Student: The target is HLA class I histocompatibility antigen, alpha chain E-like, from Hoplias malabaricus.

Target sequence: MVFPKERTWNKHTLFYLFTVQSEESSHNIYQFSAVTLLDDTQTDSYSSRDGIRTPKQSWMKEIEESVWRTGTEKLKNEEQWVNKVLQLQLEAFRHKASERHVLQWRNGCEGVKLPDGSVSTLNCINEYGYDGEDLMSYNWTSRQWSVSVKEAQETVEKFNSGSGLDPVLSCQDCVKWMEIYLQHSPQHTPSEYLETCRNQSL

Starting nanobody, numbered sequentially along the chain: EVQLQESGGGLVQAGGSLRLSCAASGSIKNIYSMGWYRQAPGKQREVVAVIFEGLGEFYVDSVKGRFTISRDNAKNTVYLQMNSLKPEDTAVYYCNVVYGSFFYEQEWGKGTLVTVSS

Modelled complex:
Amino acid sequence: MVFPKERTWNKHTLFYLFTVQSEESSHNIYQFSAVTLLDDTQTDSYSSRDGIRTPKQSWMKEIEESVWRTGTEKLKNEEQWVNKVLQLQLEAFRHKASERHVLQWRNGCEGVKLPDGSVSTLNCINEYGYDGEDLMSYNWTSRQWSVSVKEAQETVEKFNSGSGLDPVLSCQDCVKWMEIYLQHSPQHTPSEYLETCRNQSL
Amino acid sequence: EVQLQESGGGLVQAGGSLRLSCAASGSIKNIYSMGWYRQAPGKQREVVAVIFEGLGEFYVDSVKGRFTISRDNAKNTVYLQMNSLKPEDTAVYYCNVVYGSFFYEQEWGKGTLVTVSS
């Protein structure tokens, strides 16, 4: 029996990077942005200023309109969510309204594309940062949020009691979006076969 | 407010099939997902299959090609067709709905036992 050589990994990543920033005055322009990265390439962006989801790849325009609108609604909901999380951190750190602070939220998935076009989940992440430092992250073994700093403790307790979307479900949603994007994108796997040393880490 | 009732579980030999049904009663607004989870003795509850509103279906790898999730919107019912059953599929199967917009709420059924004999 002859097996074709594996030339490349069919491993893919999809990450959402959300940023929300508080402003120093009552005239502050509140800023939210979302960036989506498929295999480290930006697929689309969304900002609170524009209120629309902008494709960053030509093939993203081929996504069916109702699916595109579902994704846009998701980003608008995430805008409201991360703003609430930012407000919780301002209170938890006892930061003044006159200060500028940044909350970052990174969530996403890693998976292997199968021959039938579906994606097998390898890993997920769901993590928050505040002012450039780790704040809290989801522990996939314990299925609980964990703090990186003591100030996040009350927020983590709210998350563990059910606030926000369940990270497990968010991970499955991420894999479903990855499947959709990979069906429309140009091949991310190189077309030439290489004699690739498989580390058997799959 | 929302109540879920599963049916269709039972005892089946390996290689056999079962079809689970879950009827939702009550008013559901802004469905995010409907799906099936299972819990084997001594293990954590795990996802089996989920329909994401507006996106499609997700299956855990161990059931791909064997199980099919579907929904009848007119009856507000979700189904799980389970084919080529294996002993490791033995578990209590739970129906789940997640709904709402920003603050998601979940409802769970009471569960239905599926036993697959070798």

Tutor: Every structure and binding outcome here is a prediction from a modelled interface, not a measurement.

Student: The binder's L55, in CDR2, rests against target T70 and W177. Would you expect L55→D to help engagement?

Tutor: No, it should hinder it greatly, and no reliable pose emerges. Aspartate probably suits this partly nonpolar patch poorly. The starting design remains the baseline.

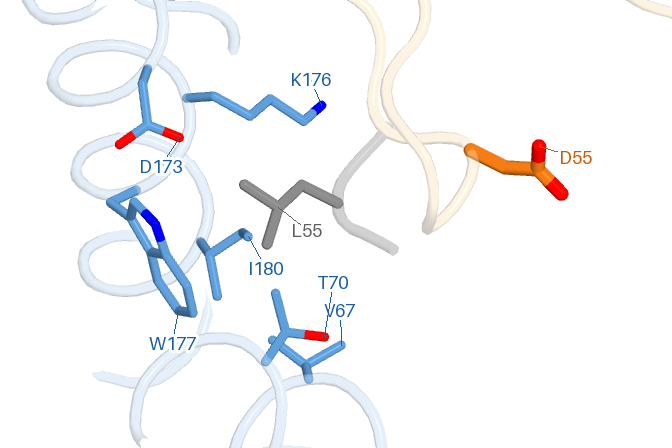
L55→D overlaid on the earlier pose near T70 and W177, with the old side chain gray, the new one orange and target residues blue. The close-ups each come from a single predicted structure, whose polar contacts are dashed; the text goes by what most predictions agree on, which may be fewer bonds.

Student: In CDR3, Y104 lies against target L165. If I introduce Y104→M, does predicted binding go down?

Tutor: Yes, sharply, with no dependable pose. Flexible methionine may be a poor substitute for the flat ring. The baseline stays.

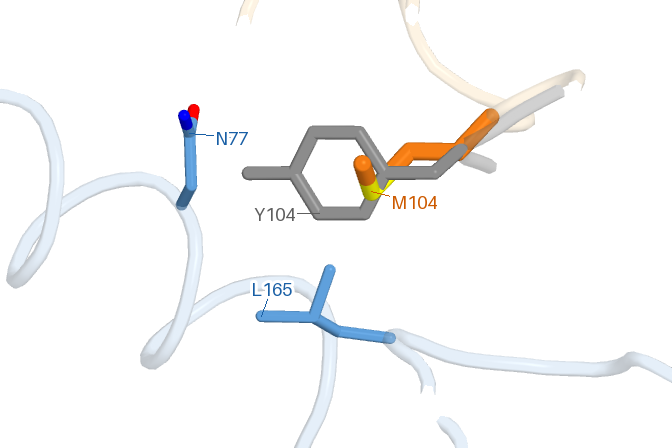
Y104→M overlaid on the earlier pose near target N77 and L165.

Student: Y32, in CDR1, contacts target L165 and L169 and hydrogen-bonds to D173. F52, in CDR2, contacts target L169, Q172 and D173. Is the target predicted to be bound less tightly after Y32→F with F52→E?

Tutor: Yes, far less tightly, and the pose is uncertain. Losing the hydroxyl or placing a negative charge beside D173 could each contribute. Neither edit is kept.

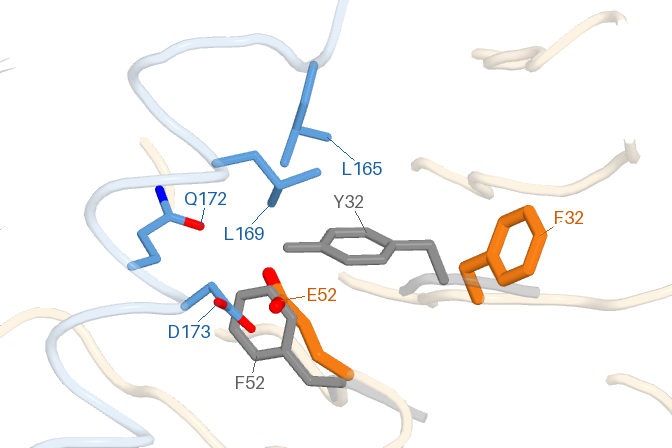
Y32→F and F52→E overlaid on the earlier pose near target L165, L169, Q172 and D173.

Student: Is Y32→D, replacing that same ring, predicted to be better, worse or the same as the baseline?

Tutor: Much worse, without a trustworthy pose. Aspartate likely gives up the leucine packing and repels target D173. Y32 stays.

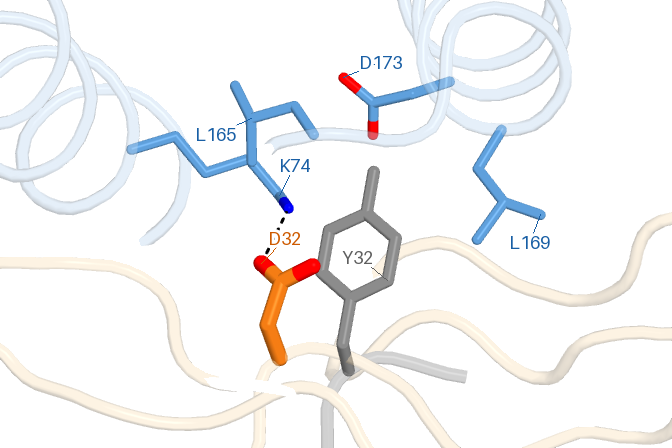
Y32→D near target K74, L165, L169 and D173.

Student: F102, in CDR3, leans on target Q80. Would you expect F102→L to help?

Tutor: Yes, it should, and this becomes the baseline. Leucine only grazes Q80, but the binder's framework Y37 gains a hydrogen bond to target D166, and its V98 meets target L165, while Y32 leaves L169. The smaller side chain may let the binder settle differently.

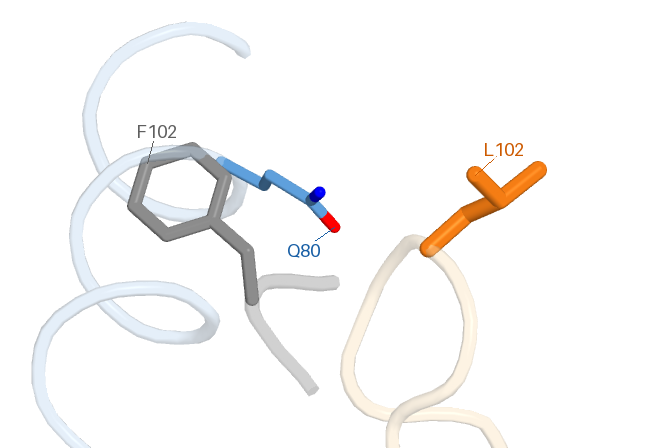
F102→L beside target Q80, with the old binder overlaid on the new pose.

Student: G100, also in CDR3, scarcely reaches target N77. With G100→L, does predicted binding go down?

Tutor: No, it goes up, so the edit is kept. Leucine lies against helical target residues E73 and N77. The binder's S101 backbone and Y104 now hydrogen-bond to N77, and its F103 makes a backbone hydrogen bond with target G164. Some packing elsewhere is lost, but filling this space may steady the loop.

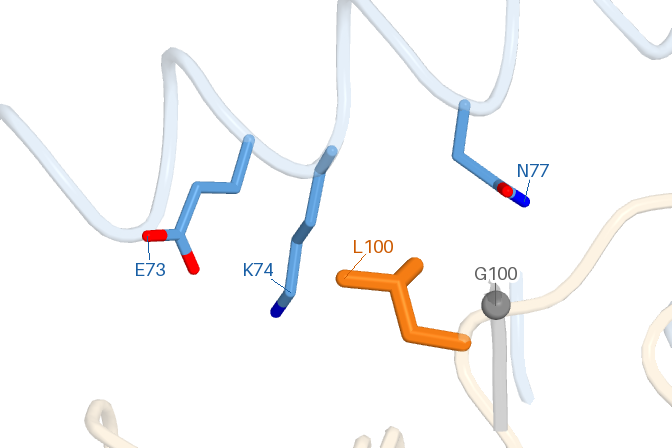
G100→L near target E73, K74 and N77.

Student: With that leucine on target E73 and N77, should binding be less tight after L100→V?

Tutor: Yes, far less tight in the prediction. Valine keeps N77 but misses E73, and the backbone bond to target G164 disappears. Branching so close to the backbone may disturb the loop. Leucine stays.

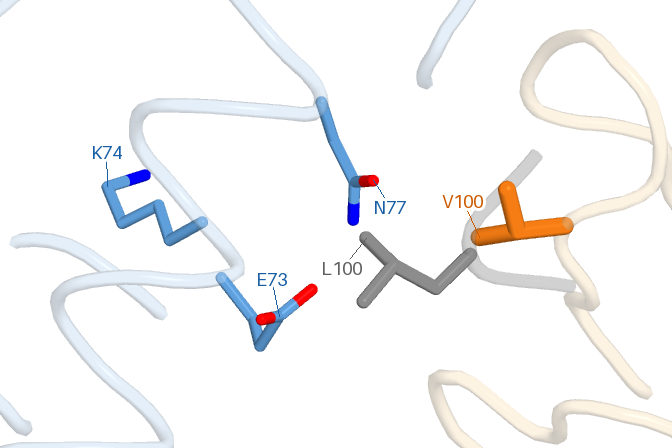
L100→V near target E73, K74 and N77.

Student: Y32 now touches target L165 and D173, and F58, in CDR2, touches target Q172. Is Y32→F with F58→L predicted to be better, worse or the same?

Tutor: Worse, so both are dropped. F32 retains its contacts and adds target L169, and L58 reaches target Q172 and K176, though the binder's V50 loses L169. These contacts don't explain the decline, and either edit could be responsible.

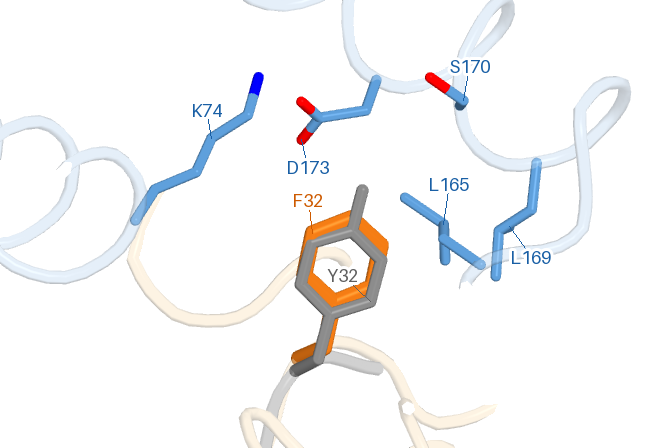
Y32→F near target L165, L169 and D173.

Student: F103, in CDR3, sits against target W81 and K84, with its backbone bonded to G164. Would you expect F103→W to help, together with Y32→L beside target L165 and D173?

Tutor: No, the pair should hinder engagement badly. W103 keeps its contacts and adds target S163, while L32 holds L165 but loses D173. That loss may matter, though this design cannot separate the edits. The baseline stands.

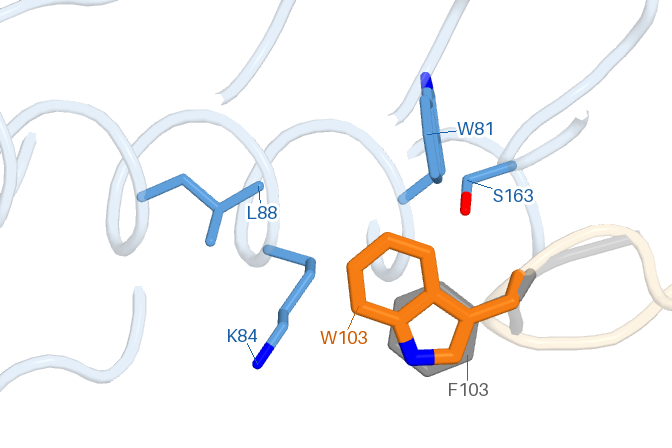
F103→W near target W81, K84 and S163.

Student: S33, in CDR1, just brushes target L169, as G56, in CDR2, does K176. If I introduce S33→E and G56→A, does predicted binding fall?

Tutor: Yes, steeply, with no reliable pose. Glutamate may sit badly by the leucine, or CDR2 may need glycine's flexibility. Neither is carried forward.

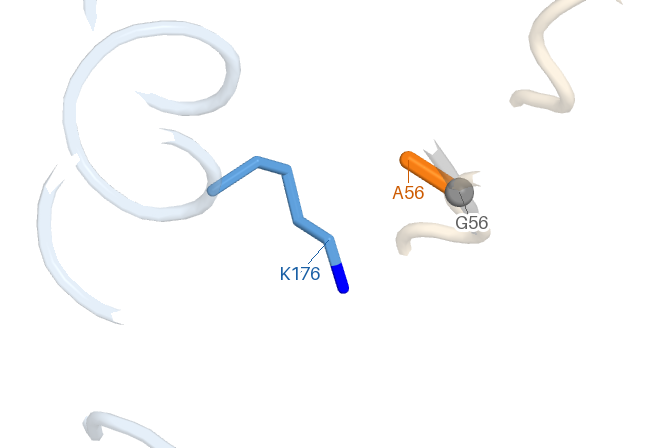
G56→A overlaid on the earlier pose near target K176.

Student: Is binding expected to be less tight after Y32→L alone, between target L165 and D173?

Tutor: Yes, far less, and the pose is unresolved. This edit is harmful even without W103, suggesting that a nonpolar side chain is not enough here. Tyrosine stays.

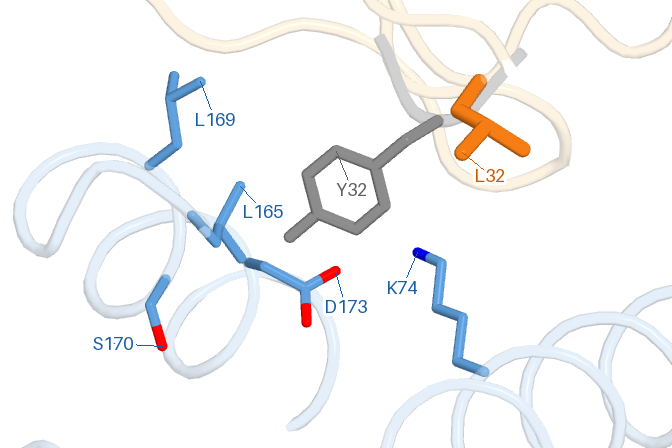
Y32→L overlaid on the earlier pose near target L165, L169 and D173.

Student: F52 contacts target L169, Q172, D173 and K176, and L100 contacts target E73 and N77. How is F52→W with L100→S predicted to compare with the baseline?

Tutor: About the same, so the baseline holds. The pose shifts: W52 lies on Q172 and K176 and hydrogen-bonds to D173, while S100 hardly touches its neighbors. The binder's Y32 leaves target L165 but hydrogen-bonds to D173 and W177. New polar contacts may offset lost packing.

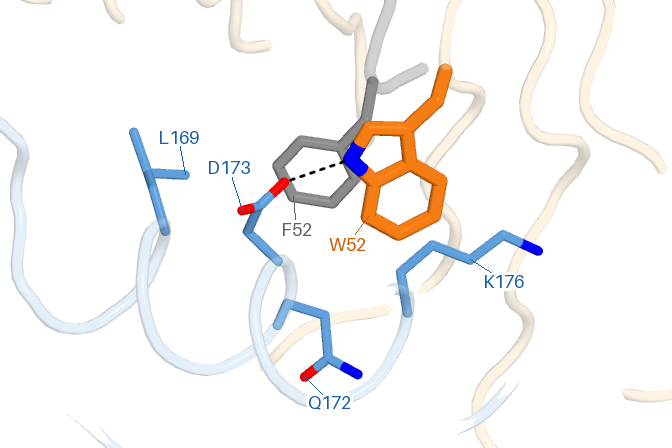
F52→W near target L169, Q172, D173 and K176.

Student: L55 rests on target T70 and W177, and F103 on target W81 and K84. Would you expect L55→F with F103→L to help?

Tutor: No, predicted engagement is essentially unchanged, and neither is kept. F55 additionally reaches target K74, D173 and K176, while L103 loses K84. A ring seems to fit at 55, without clear benefit in this pairing.

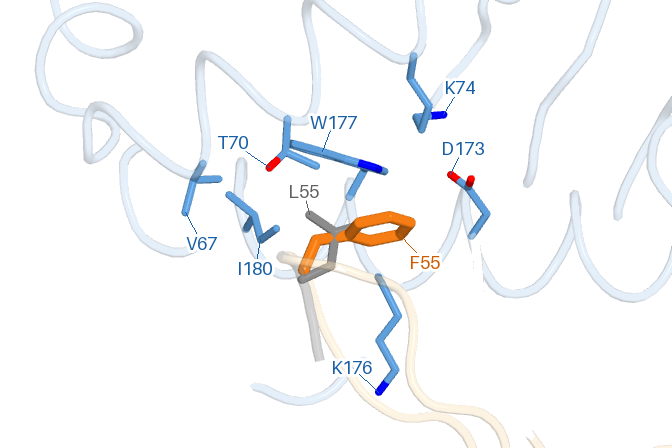
L55→F near target T70, K74, D173, K176 and W177.

Student: If I introduce Y32→R, where the ring meets target L165 and D173, does predicted binding go down?

Tutor: Yes, it plunges. Arginine forms a salt bridge with D173 but abandons L165, and CDR3 loses its hold on target E73 and G164. Pairing charges apparently cannot replace the ring's fit. The baseline stays.

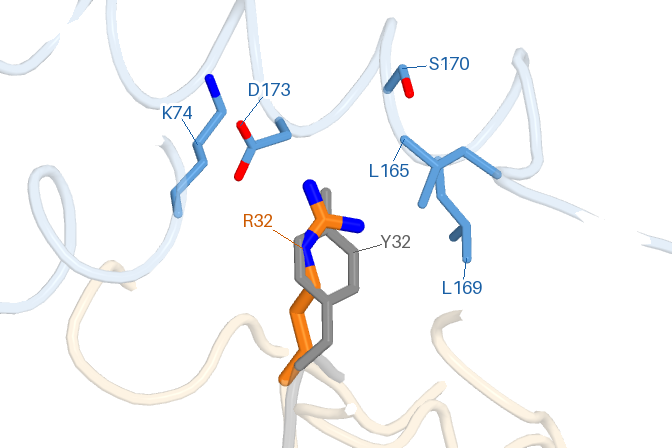
Y32→R near target K74, L165 and D173.

Student: Y32 is on target L165 and D173, and L55 on target T70 and W177. Should binding be less tight after Y32→N with L55→Y?

Tutor: Yes, far less tight by prediction. Y55 spreads from target V67 to I180 and hydrogen-bonds to K74 and D173. N32 bonds to K74 but loses both original contacts. Given the other edits at 32, I suspect the missing ring, though that is not isolated. Both are discarded.

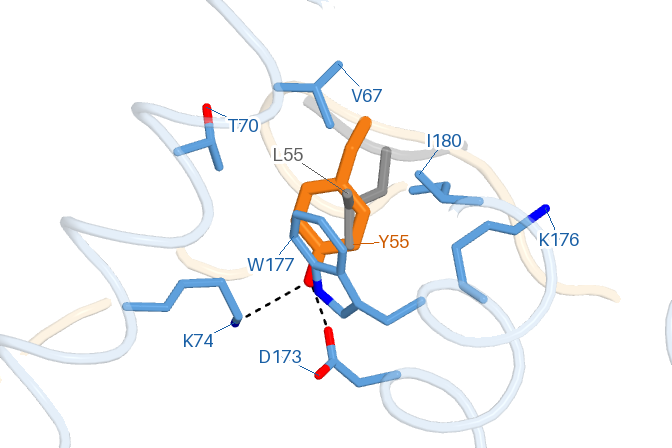
L55→Y near target V67, T70, K74, D173, W177 and I180.

Student: Is F103→L alone, against target W81 and K84, predicted to be better, worse or the same?

Tutor: About the same. Leucine loses K84 but keeps W81 and the backbone bond to target G164, so the ring looks dispensable. The baseline is unchanged.

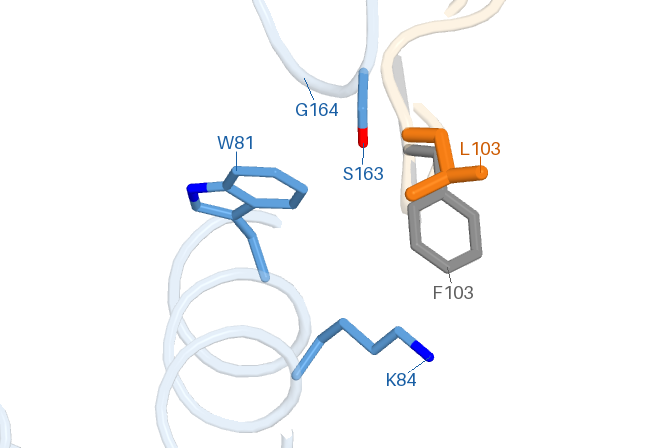
F103→L near target W81, K84 and G164.

Student: The backbone of S101, in CDR3, hydrogen-bonds to target N77, and F103 contacts target W81, K84 and G164. Would you expect S101→G with F103→G to help?

Tutor: Yes, it should, and the pair enters the baseline. Position 103 gives up its old contacts, but both glycines bond to N77 through their backbones. The binder's Y32 regains its hydrogen bond to target D173, and its Q44 bonds to the backbone of target R143. Flexibility may let CDR3 settle around N77, though neither glycine can be credited alone.

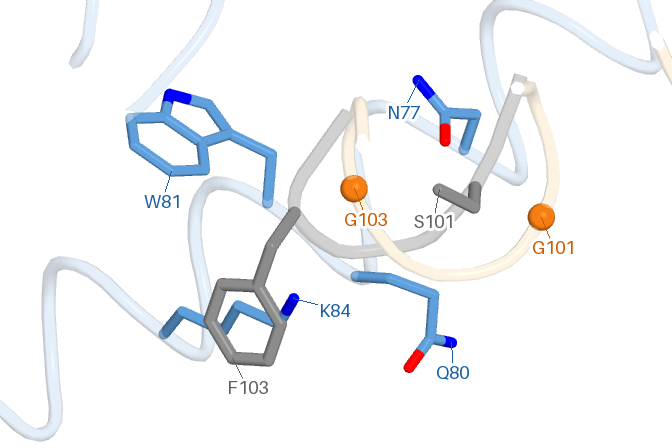
S101→G and F103→G near target N77, Q80, W81 and K84, with the old binder overlaid on the new pose.

Student: E53, in CDR2, only skims target T70. With E53→D, does predicted binding go down?

Tutor: No, it holds roughly steady. Aspartate stays just as peripheral, which probably explains the indifference, although the binder's Y32 loses its hydrogen bond to target D173. E53 is retained.

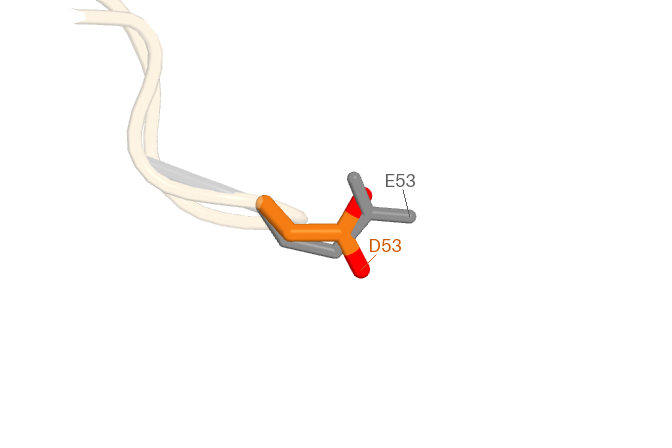
E53→D, with no target residue close enough to be drawn.

Student: Which design comes out best overall?

Tutor: The one carrying G100→L, S101→G, F102→L and F103→G. It is predicted to bind far better than the start, with a confidently modelled interface.

Final sequence: EVQLQESGGGLVQAGGSLRLSCAASGSIKNIYSMGWYRQAPGKQREVVAVIFEGLGEFYVDSVKGRFTISRDNAKNTVYLQMNSLKPEDTAVYYCNVVYLGLGYEQEWGKGTLVTVSS

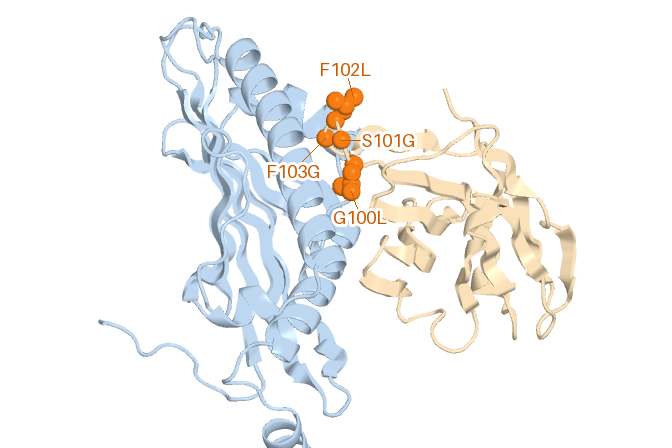
The final complex, with the target pale blue, the binder pale orange and side chains that differ from the start as orange spheres.

Student: What does this target want from a binder?

Tutor: The predictions favor tyrosine at binder position 32, packing against target K74, L165 and D173 and hydrogen-bonding to D173. Every design replacing it fares worse. They also favor keeping Y104, which ends up against target N77, E78, W81 and L165.

In CDR2, they support an aromatic residue at 52 near target Q172 and D173, and a hydrophobic one at 55 beside target W177. Framework residues Y37 and Q44 add hydrogen bonds to target D166 and R143.

In CDR3, they favor leucines at 100 and 102, with paired glycines at 101 and 103 presenting backbone to target N77. They argue against aspartate at 55, valine at 100 and methionine at 104, and against assuming that more contacts mean a better design.